Interviewer: What is the target?

Designer: A CdiI immunity protein domain-containing protein from Gimesia aquarii, possibly just one domain of it. The site is mostly helical, mixing hydrophobic side chains with charged and polar ones.

Interviewer: The target sequence is: MSDDHRDDDDGMEESDPFLFGLFEHLFDDDYPLSEEVIQFRKDFTVKQLGDYLAEYKHYDRYVGEEAIHKWIMDKYSWLPHQIKELSWGELDFILRDNEINEAVQFGHDKYKSD

The starting binder, a nanobody, is: QVQLQESGGGLVQPGGSLRLSCAASGLSIRNSLLSWYRQAPGKERELVATTYSGDGGTQYADSVKGRFTISRDNAKNTVSLQMNSLKPEDTAVYYCNLFRLYGLRGEDYWGQGTQVTVSS

The two are predicted to dock like this:
């Protein structure tokens, strides 16, 4: 069931294929952040990832967090209530996937400049 | 390359007002979490205001709530901080911060800061 098995790594740098999670900098910032700021960054990260994923996957009716849930349901066949029970660490682990990396890179490249 | 440049700082008497501005270049602010921080001498850098949307994605430190207003102008690629009813304890260097996803992790960009001094 777990997707921590690696088949291909076509979107990753050779030196760092799976060493970083999407939420790593929320917890290991060089400047101390309050719990309030950390939560804001988590909410923003979820929304932005989901919006990129929705566009990358061509989801018509799912944006933001719902797009992430849709992706998880499609990949692992989980029900929405199972996804809502995931901790941040579990979510970060599940999202360490080449397709998620591709969606983030797609969004970053598309919105890099005006 | 991404650069943030603050402006609008200065010396002001208690009860006065200032408007800080932060101009971003090298990327659009519309897909970014935008924040103002401040750091007084001998103190830790602290959050003042943050926003990623106007509809509830905006938050203020308790010490400035009701006195300061963060706003963004996506067309001019700027974020601003309107500071009213200034107090001596608001004296600090104010920093603009931009946070967004980049590759597998977030990006943090900081301006160089602008000094605000509230003194009688």
């Amino acid at each position: 069931m777990s997707d921590d098995h690696r088949d291909d790594d076509d979107g990753m740098e050779e030196s760092d294929p799976f060493l970083f999670g999407l939420f790593e900098h929320l917890f290991d910032d060089d400047y101390p952040l309050s719990e309030e700021v950390i939560q804001f960054r988590k909410d923003f990260t979820v929304k932005q990832l989901g919006d990129y994923l929705a566009e990358y996957k061509h989801y018509d009716r799912y944006v933001g967090e719902e797009a992430i849930h849709k992706w998880i349901m499609d990949k692992y066949s989980w029900l929405p209530h199972q996804i809502k029970e995931l901790s941040w660490g579990e979510l970060d682990f599940i999202l360490r996937d080449n397709e998620i990396n591709e969606a983030v890179q797609f969004g970053h490249d598309k919105y890099k400049s005006d | 390359q991404v650069q943030l440049q603050e402006s609008g700082g200065g010396l002001v008497q208690p009860g006065g007002s200032l408007r800080l501005s932060c101009a971003a270049s090298g990327l659009s602010i519309r897909n970014s979490l935008l924040s103002w921080y401040r750091q007084a001498p001998g103190k830790e850098r602290e959050l003042v205001a943050t926003t990623y949307s106007g509809d509830g994605g905006t938050q203020y430190a308790d010490s400035v709530k009701g006195r300061f207003t963060i706003s963004r102008d996506n067309a001019k690629n700027t974020v601003s901080l309107q500071m009213n009813s200034l107090k001596p304890e608001d004296t600090a260097v104010y920093y603009c911060n931009l946070f967004r996803l980049y590759g597998l992790r977030g990006e943090d960009y900081w301006g160089q800061g602008t000094q605000v001094t509230v003194s009688s």

How should I read your answers?

Designer: Every structure and binding verdict comes from computation, not measurement. Numbering runs sequentially along each chain, without an antibody scheme. Mutations are always in the binder, and the parent is the best design so far.

Interviewer: Take p.Gly106Leu in CDR3, where glycine grazes target His25. Is binding better or worse?

Designer: Better, in the prediction, so this becomes the parent. The pose shifts, Leu106 packs against target Leu22, His25 and Leu26, and binder Leu104 gains target Val104. Leucine probably covers a hydrophobic patch that glycine leaves bare.

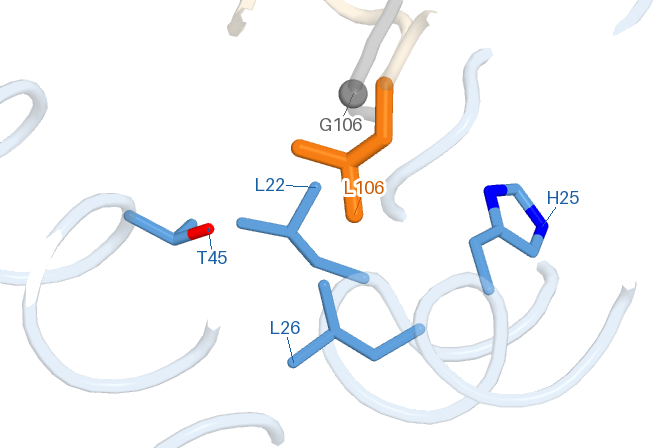
The p.Gly106Leu site, with the old side chain gray, the new one orange, and target Leu22, His25, Leu26 and Thr45 blue. Only one of the repeated predictions is pictured each time, with dashes for its possible hydrogen bonds; the text goes by what most predictions agree on, which may be fewer bonds.

Interviewer: CDR3's Asn97 hydrogen-bonds to target Arg41. What happens with p.Asn97Phe?

Designer: Predicted binding falls sharply, and no reliable pose emerges. Phenylalanine cannot accept that hydrogen bond, and its bulk may also interfere.

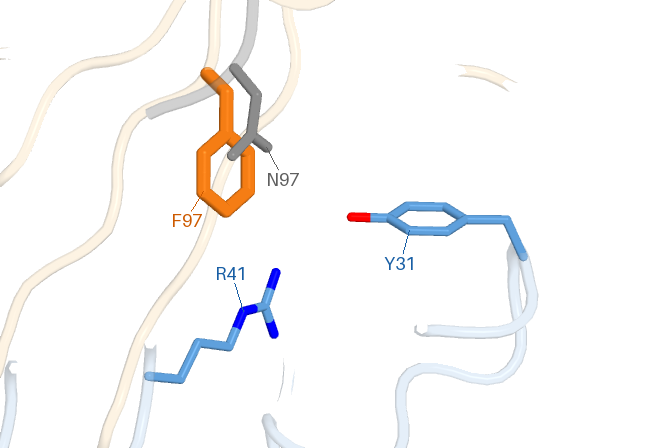
The p.Asn97Phe mutation with target Tyr31 and Arg41.

Interviewer: In CDR1, Ser32 brushes target Phe44 and Leu33 rests on Arg41 and Phe44. CDR3's Asp108 forms a salt bridge with Arg41. Any penalty from p.Ser32Pro/p.Leu33Pro/p.Asp108Ser?

Designer: Yes, a predicted penalty. The binder docks differently: Pro32 has no stable partner, Pro33 meets target Asn101, Glu102 and Gln105, and Ser108 skims His108. Constraining the loop and losing the charge could both contribute.

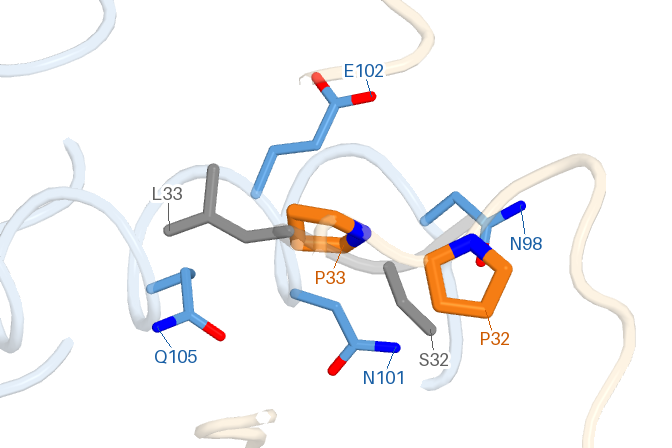
The p.Ser32Pro/p.Leu33Pro sites, with the old binder overlaid on the new pose, near target Asn98, Asn101, Glu102 and Gln105.

Interviewer: CDR3's Phe99 lies against target Leu26, Arg41 and Phe44. Does p.Phe99Trp preserve, improve or reduce binding?

Designer: It reduces modelled binding. Tryptophan keeps those partners and adds His25, but binder Leu106 loses target Leu26 and binder Ser28 loses target Asp114. The larger ring may disturb neighboring packing.

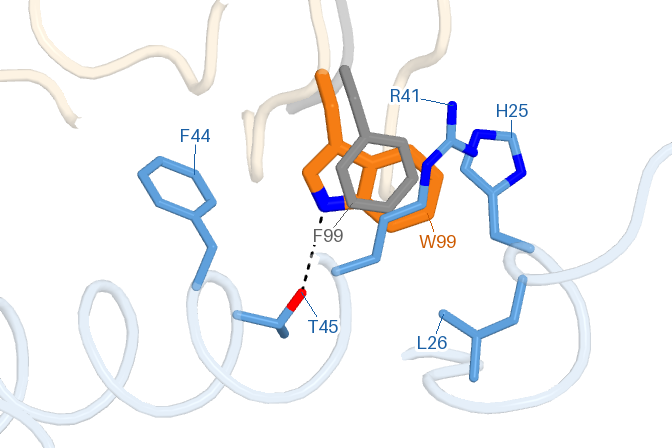
The p.Phe99Trp mutation with target His25, Leu26, Arg41, Phe44 and Thr45.

Interviewer: Leu33 contacts target Arg41 and Phe44. In CDR3, Gly103 grazes target Val104 and His108, and Arg105 has no consistent partner. Is p.Leu33Gly/p.Gly103Lys/p.Arg105Met better or worse?

Designer: Predicted to be far worse. The pose shifts, and despite new hydrogen bonds elsewhere, all three replacements make only glancing contact. Uncovering target Phe44 may be costly, though no mutation is isolated.

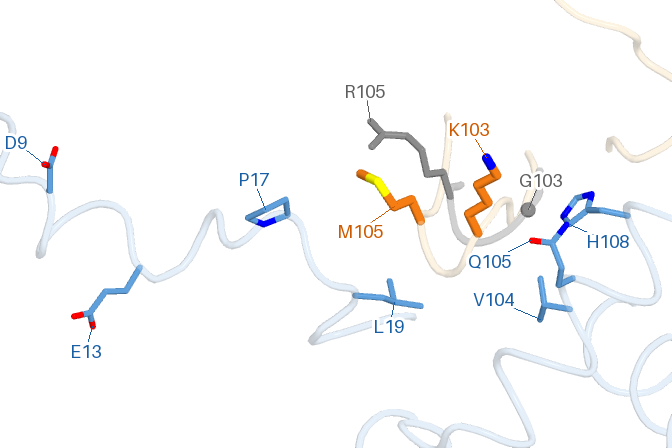
The p.Gly103Lys/p.Arg105Met sites with target residues including Leu19, Val104, Gln105 and His108.

Interviewer: CDR1's Asn31 has a backbone hydrogen bond to target Gln48, while Asn97 and Phe99 both engage Arg41. What does p.Asn31Tyr/p.Asn97Ala/p.Phe99Leu do?

Designer: Computed binding decreases greatly, with no dependable pose. Losing the Arg41 hydrogen bond is again a suspect, but so are the other changes.

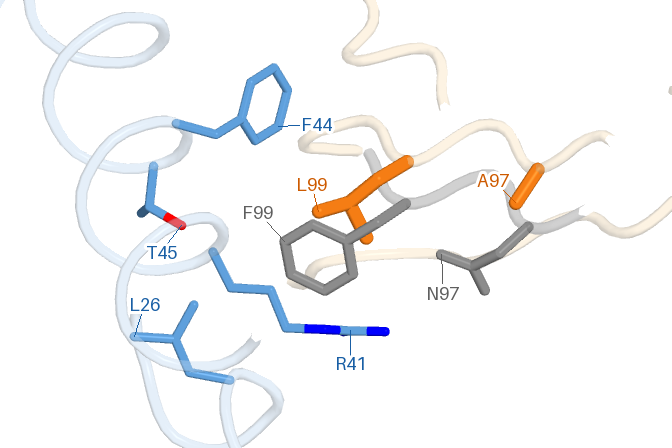
The p.Asn97Ala/p.Phe99Leu sites with target Leu26, Arg41, Phe44 and Thr45.

Interviewer: CDR1's Ser28 touches target Asp114, CDR2's Thr50 lacks a lasting contact, and CDR3's Leu104 packs against target Phe18 and Val104. Any cost to p.Ser28Thr/p.Thr50Trp/p.Leu104Tyr?

Designer: None; it's a large predicted bonus, and all three carry forward. Trp50 covers target Phe40, Tyr104 lies on Asn101 and Val104, and Thr28 brushes Tyr111. Binder Tyr52 also gains a hydrogen bond to target Asp51. The aromatic rings plausibly bury more surface, but the credit can't be divided.

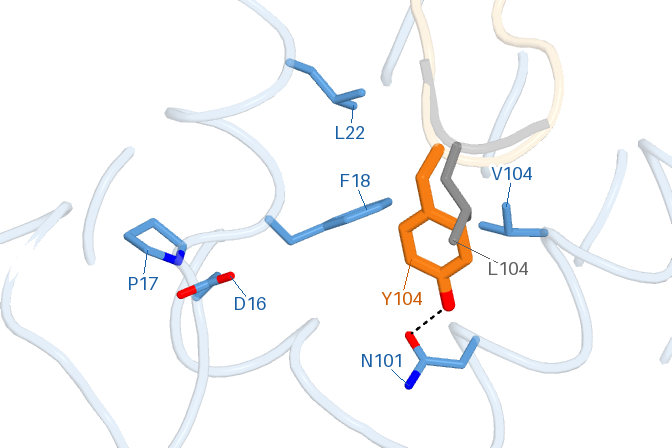
The p.Leu104Tyr mutation with target residues including Phe18, Leu22, Asn101 and Val104.

Interviewer: Leu33 now sits on target Phe40 and Phe44, CDR3's Tyr102 on His108 and Tyr111, and Gly103 near Val104 and His108. Is binding preserved after p.Leu33Tyr/p.Tyr102Leu/p.Gly103Val?

Designer: It is greatly reduced in the model, and the pose moves. Tyr33 keeps only Phe44 and Leu102 only His108. Val103 packs on target Val104 and Gln105, while binder Tyr104 loses Val104. Added bulk at 33 or 103 may unseat the loops.

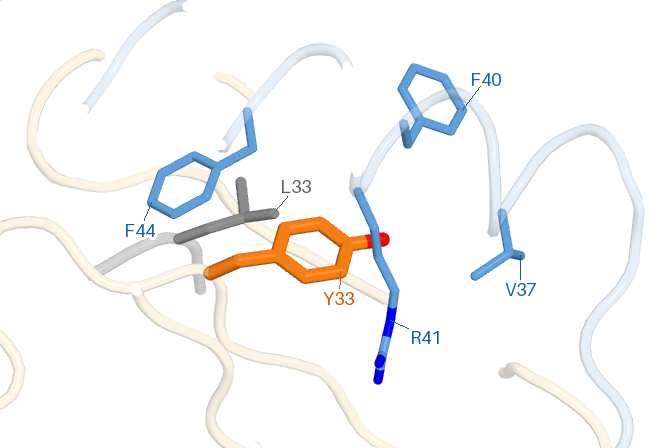
The p.Leu33Tyr mutation with target Val37, Phe40, Arg41 and Phe44.

Interviewer: Phe99 contacts target Arg41 and Phe44, Arg105 skims Leu22, and Leu106 rests on Leu22, Phe23 and Thr45. Better or worse with p.Phe99Asn/p.Arg105Leu/p.Leu106Arg?

Designer: Much worse, as predicted binding goes. In a shifted pose, Asn99 hardly reaches its partners and Leu105 has none. Arg106 hydrogen-bonds to target His25 but leaves Leu22 and Phe23. Polar groups seem poor substitutes for this hydrophobic packing.

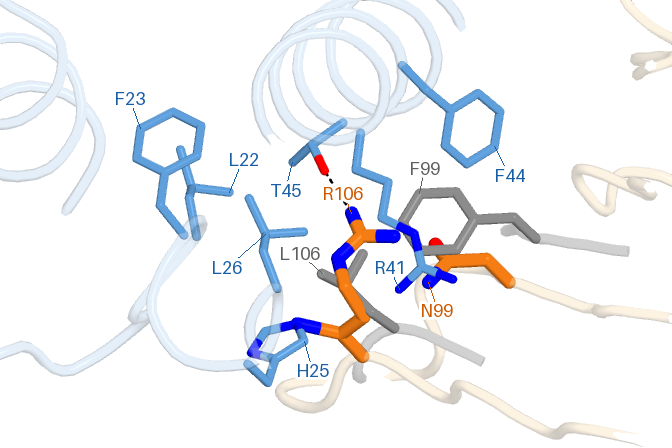
The p.Phe99Asn/p.Leu106Arg sites with target residues including Leu22, Phe23, His25, Arg41 and Phe44.

Interviewer: Leu33 and Leu106 hold their hydrophobic patches, and Asp108 bonds with target Tyr31 and Arg41. What happens with p.Leu33Val/p.Leu106Ile/p.Asp108Pro?

Designer: Expected binding drops steeply, and the pose shifts. Val33 retains both target phenylalanines, but Ile106 packs only on His25 and Pro108 scarcely meets Arg41. The lost salt bridge and isoleucine's different branching are both plausible causes.

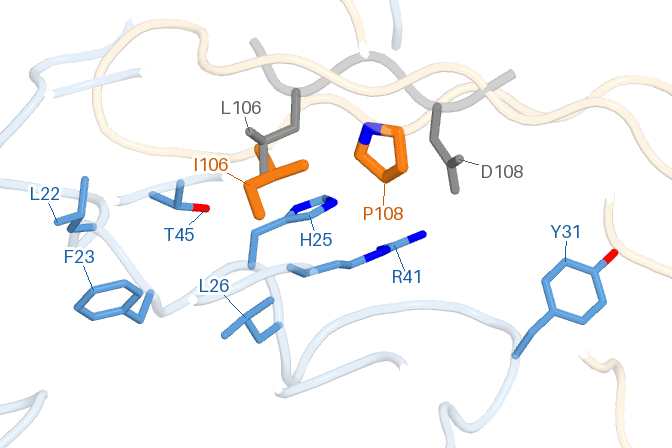
The p.Leu106Ile/p.Asp108Pro sites with target residues including Leu22, His25, Tyr31 and Arg41.

Interviewer: Asn31 has its backbone bond to target Gln48 and packs against Tyr111. Any penalty from p.Asn31Tyr alone?

Designer: Yes, a heavy predicted one. Tyrosine keeps both interactions, so the contacts don't explain it.

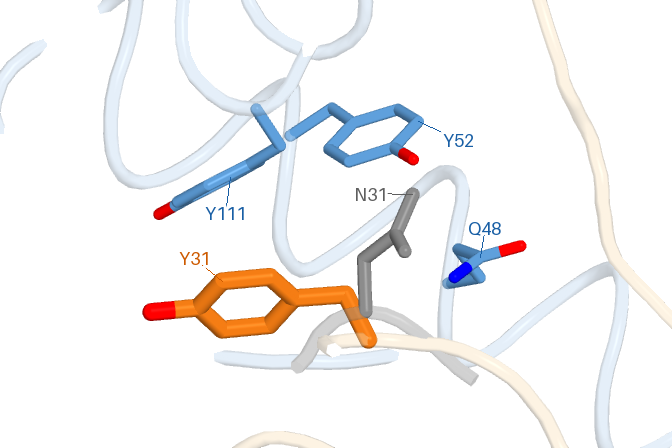
The p.Asn31Tyr mutation with target Gln48, Tyr52 and Tyr111.

Interviewer: CDR2's Tyr52 packs on target Phe44, Lys47 and Gln48 and bonds to Asp51. Leu33 covers Phe40 and Phe44, and Tyr104 covers Asn101 and Val104. How does binding fare with p.Leu33Thr/p.Tyr52Ile/p.Tyr104Ile?

Designer: It is severely reduced in the prediction, leaving no trustworthy pose. Removing two rings and a leucine probably sacrifices too much packing, and isoleucine cannot hydrogen-bond to Asp51 through its side chain.

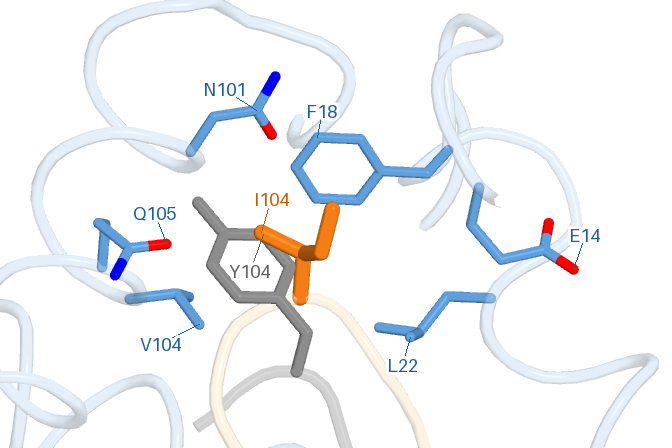
The p.Tyr104Ile mutation with target residues including Phe18, Leu22, Asn101 and Val104.

Interviewer: Tyr102 lies against target His108 and Tyr111. Is p.Tyr102Ser better or worse?

Designer: Neither; predicted binding is about the same, and the parent stays. Ser102 hydrogen-bonds to His108, and binder Tyr52 gains a bond to target Gln48. These may offset the lost packing, so the ring looks dispensable.

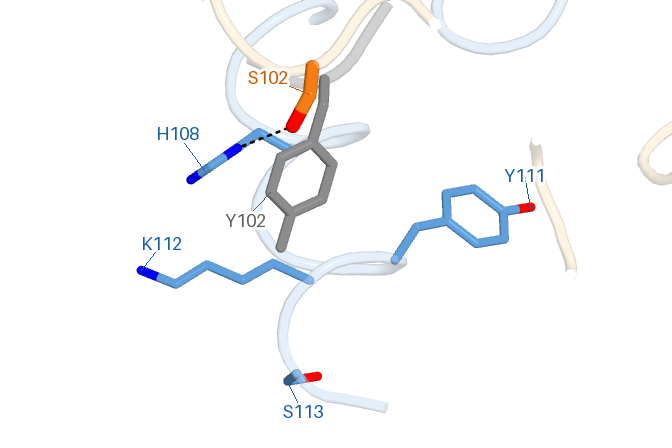
The p.Tyr102Ser mutation with target His108, Tyr111, Lys112 and Ser113.

Interviewer: Asn31 engages target Gln48 and Tyr111, Trp50 covers Phe40, and Asn97 bonds to Arg41. What follows p.Asn31Trp/p.Trp50Phe/p.Asn97Tyr?

Designer: Modelled binding plunges, and no pose is convincing. That fits the earlier losses with aromatic rings at 31 and 97, and says little about Phe50.

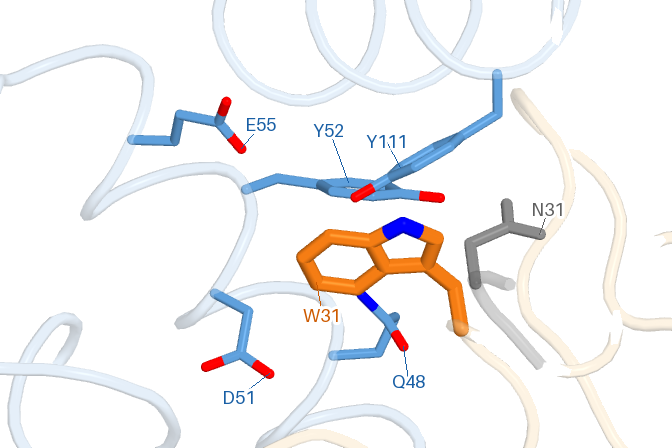
The p.Asn31Trp mutation with target Gln48, Asp51, Tyr52, Glu55 and Tyr111.

Interviewer: Trp50 sits on target Phe40, Gly103 brushes Val104 and His108, and Tyr104 contacts Asn101 and Val104. Does p.Trp50Thr/p.Gly103Asn/p.Tyr104Ser carry a penalty?

Designer: The prediction says yes. Thr50 still meets Phe40 and Asn103 makes a backbone hydrogen bond to His108, but Ser104 only skims the surface. The smaller side chains likely bury less.

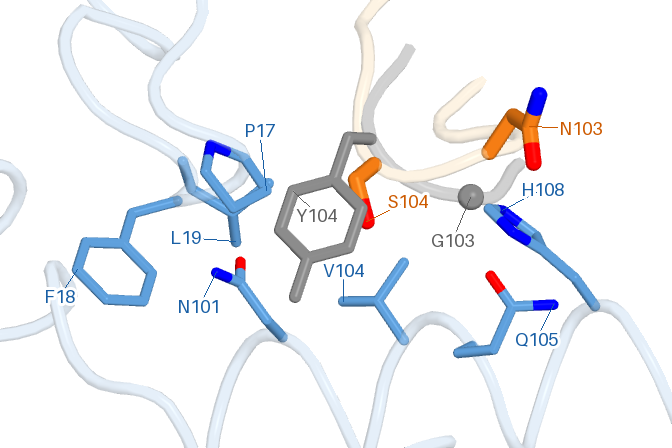
The p.Gly103Asn/p.Tyr104Ser sites with target residues including Leu19, Asn101, Val104 and His108.

Interviewer: Phe99 packs on target Arg41 and Phe44, Leu106 on Leu22, Phe23 and Thr45, and Asp108 bonds with Tyr31 and Arg41. Does p.Phe99Tyr/p.Leu106Ser/p.Asp108Leu preserve, improve or reduce binding?

Designer: It reduces computed binding sharply. The pose shifts, Tyr99 hydrogen-bonds to target Thr45, Ser106 makes backbone-mediated bonds with Gly21, Leu22 and His25, and Leu108 packs on His25. The new bonds apparently cannot repay the lost packing and salt bridge.

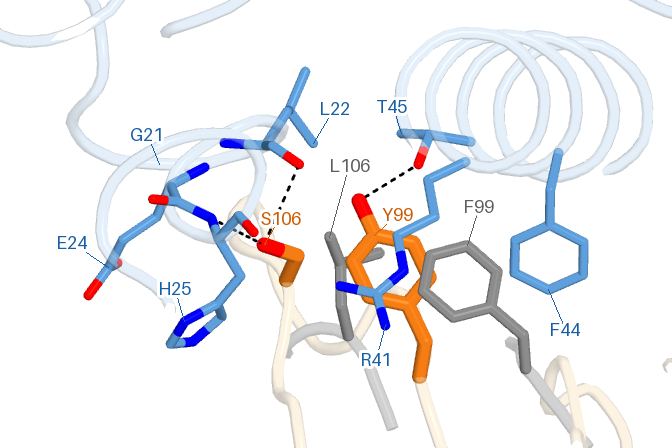
The p.Phe99Tyr/p.Leu106Ser sites with target residues including Gly21, Leu22, His25 and Thr45.

Interviewer: CDR3's Leu101 packs on target Gln48, Leu49 and Tyr52, with backbone bonds to Gln48 and Tyr52. Tyr102 contacts His108 and Tyr111, and Arg105 grazes Leu22. Is p.Leu101Phe/p.Tyr102Leu/p.Arg105Lys better or worse?

Designer: Better; predicted binding improves, and all three are kept. Phe101 retains leucine's interactions and adds target Leu22, Thr45 and Val104, perhaps filling the space between helices. Leu102 adds Lys112, Lys105 remains marginal, and binder Asp55 gains a salt bridge to target Lys47. No mutation can claim sole credit.

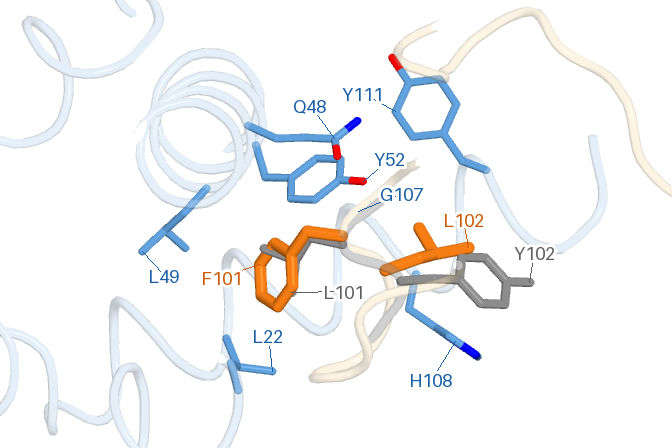
The p.Leu101Phe/p.Tyr102Leu sites with target residues including Leu22, Gln48, Leu49, Tyr52, His108 and Tyr111.

Interviewer: Which design is best overall?

Designer: That last variant, predicted to bind far better than the start, with a confidently modelled interface. It carries p.Ser28Thr/p.Thr50Trp/p.Leu101Phe/p.Tyr102Leu/p.Leu104Tyr/p.Arg105Lys/p.Gly106Leu.

Its sequence is: QVQLQESGGGLVQPGGSLRLSCAASGLTIRNSLLSWYRQAPGKERELVAWTYSGDGGTQYADSVKGRFTISRDNAKNTVSLQMNSLKPEDTAVYYCNLFRFLGYKLEDYWGQGTQVTVSS

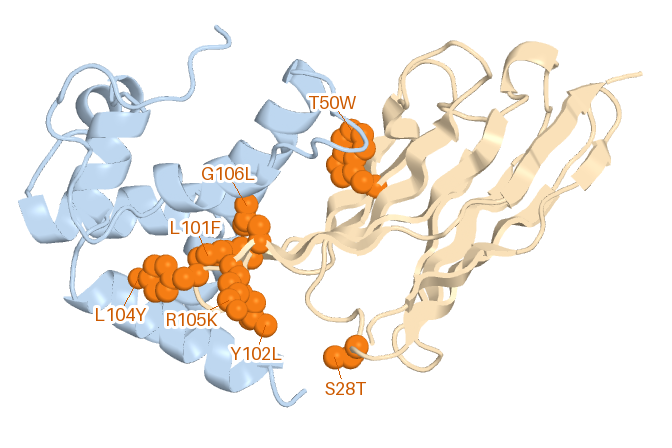
The final complex, with the target pale blue, the binder pale orange, and side chains that differ from the start as orange spheres.

Interviewer: So what does this target want from a binder?

Designer: The predictions favor well-fitted hydrophobic packing: binder Leu106 on target Leu22 and Leu26, Phe99 on Arg41 and Phe44, and Leu33 on Phe40 and Phe44. Aromatics at 50, 101 and 104 also feature, though each arrived with other mutations. Polar support comes from binder Asn97 and Asp108 at target Arg41, and binder Tyr52 at target Asp51. Position 102 appears tolerant.

The predictions disfavor large rings at 31 and 97, tryptophan at 99, and combinations that replace Leu33, make 106 polar or remove the charge at 108.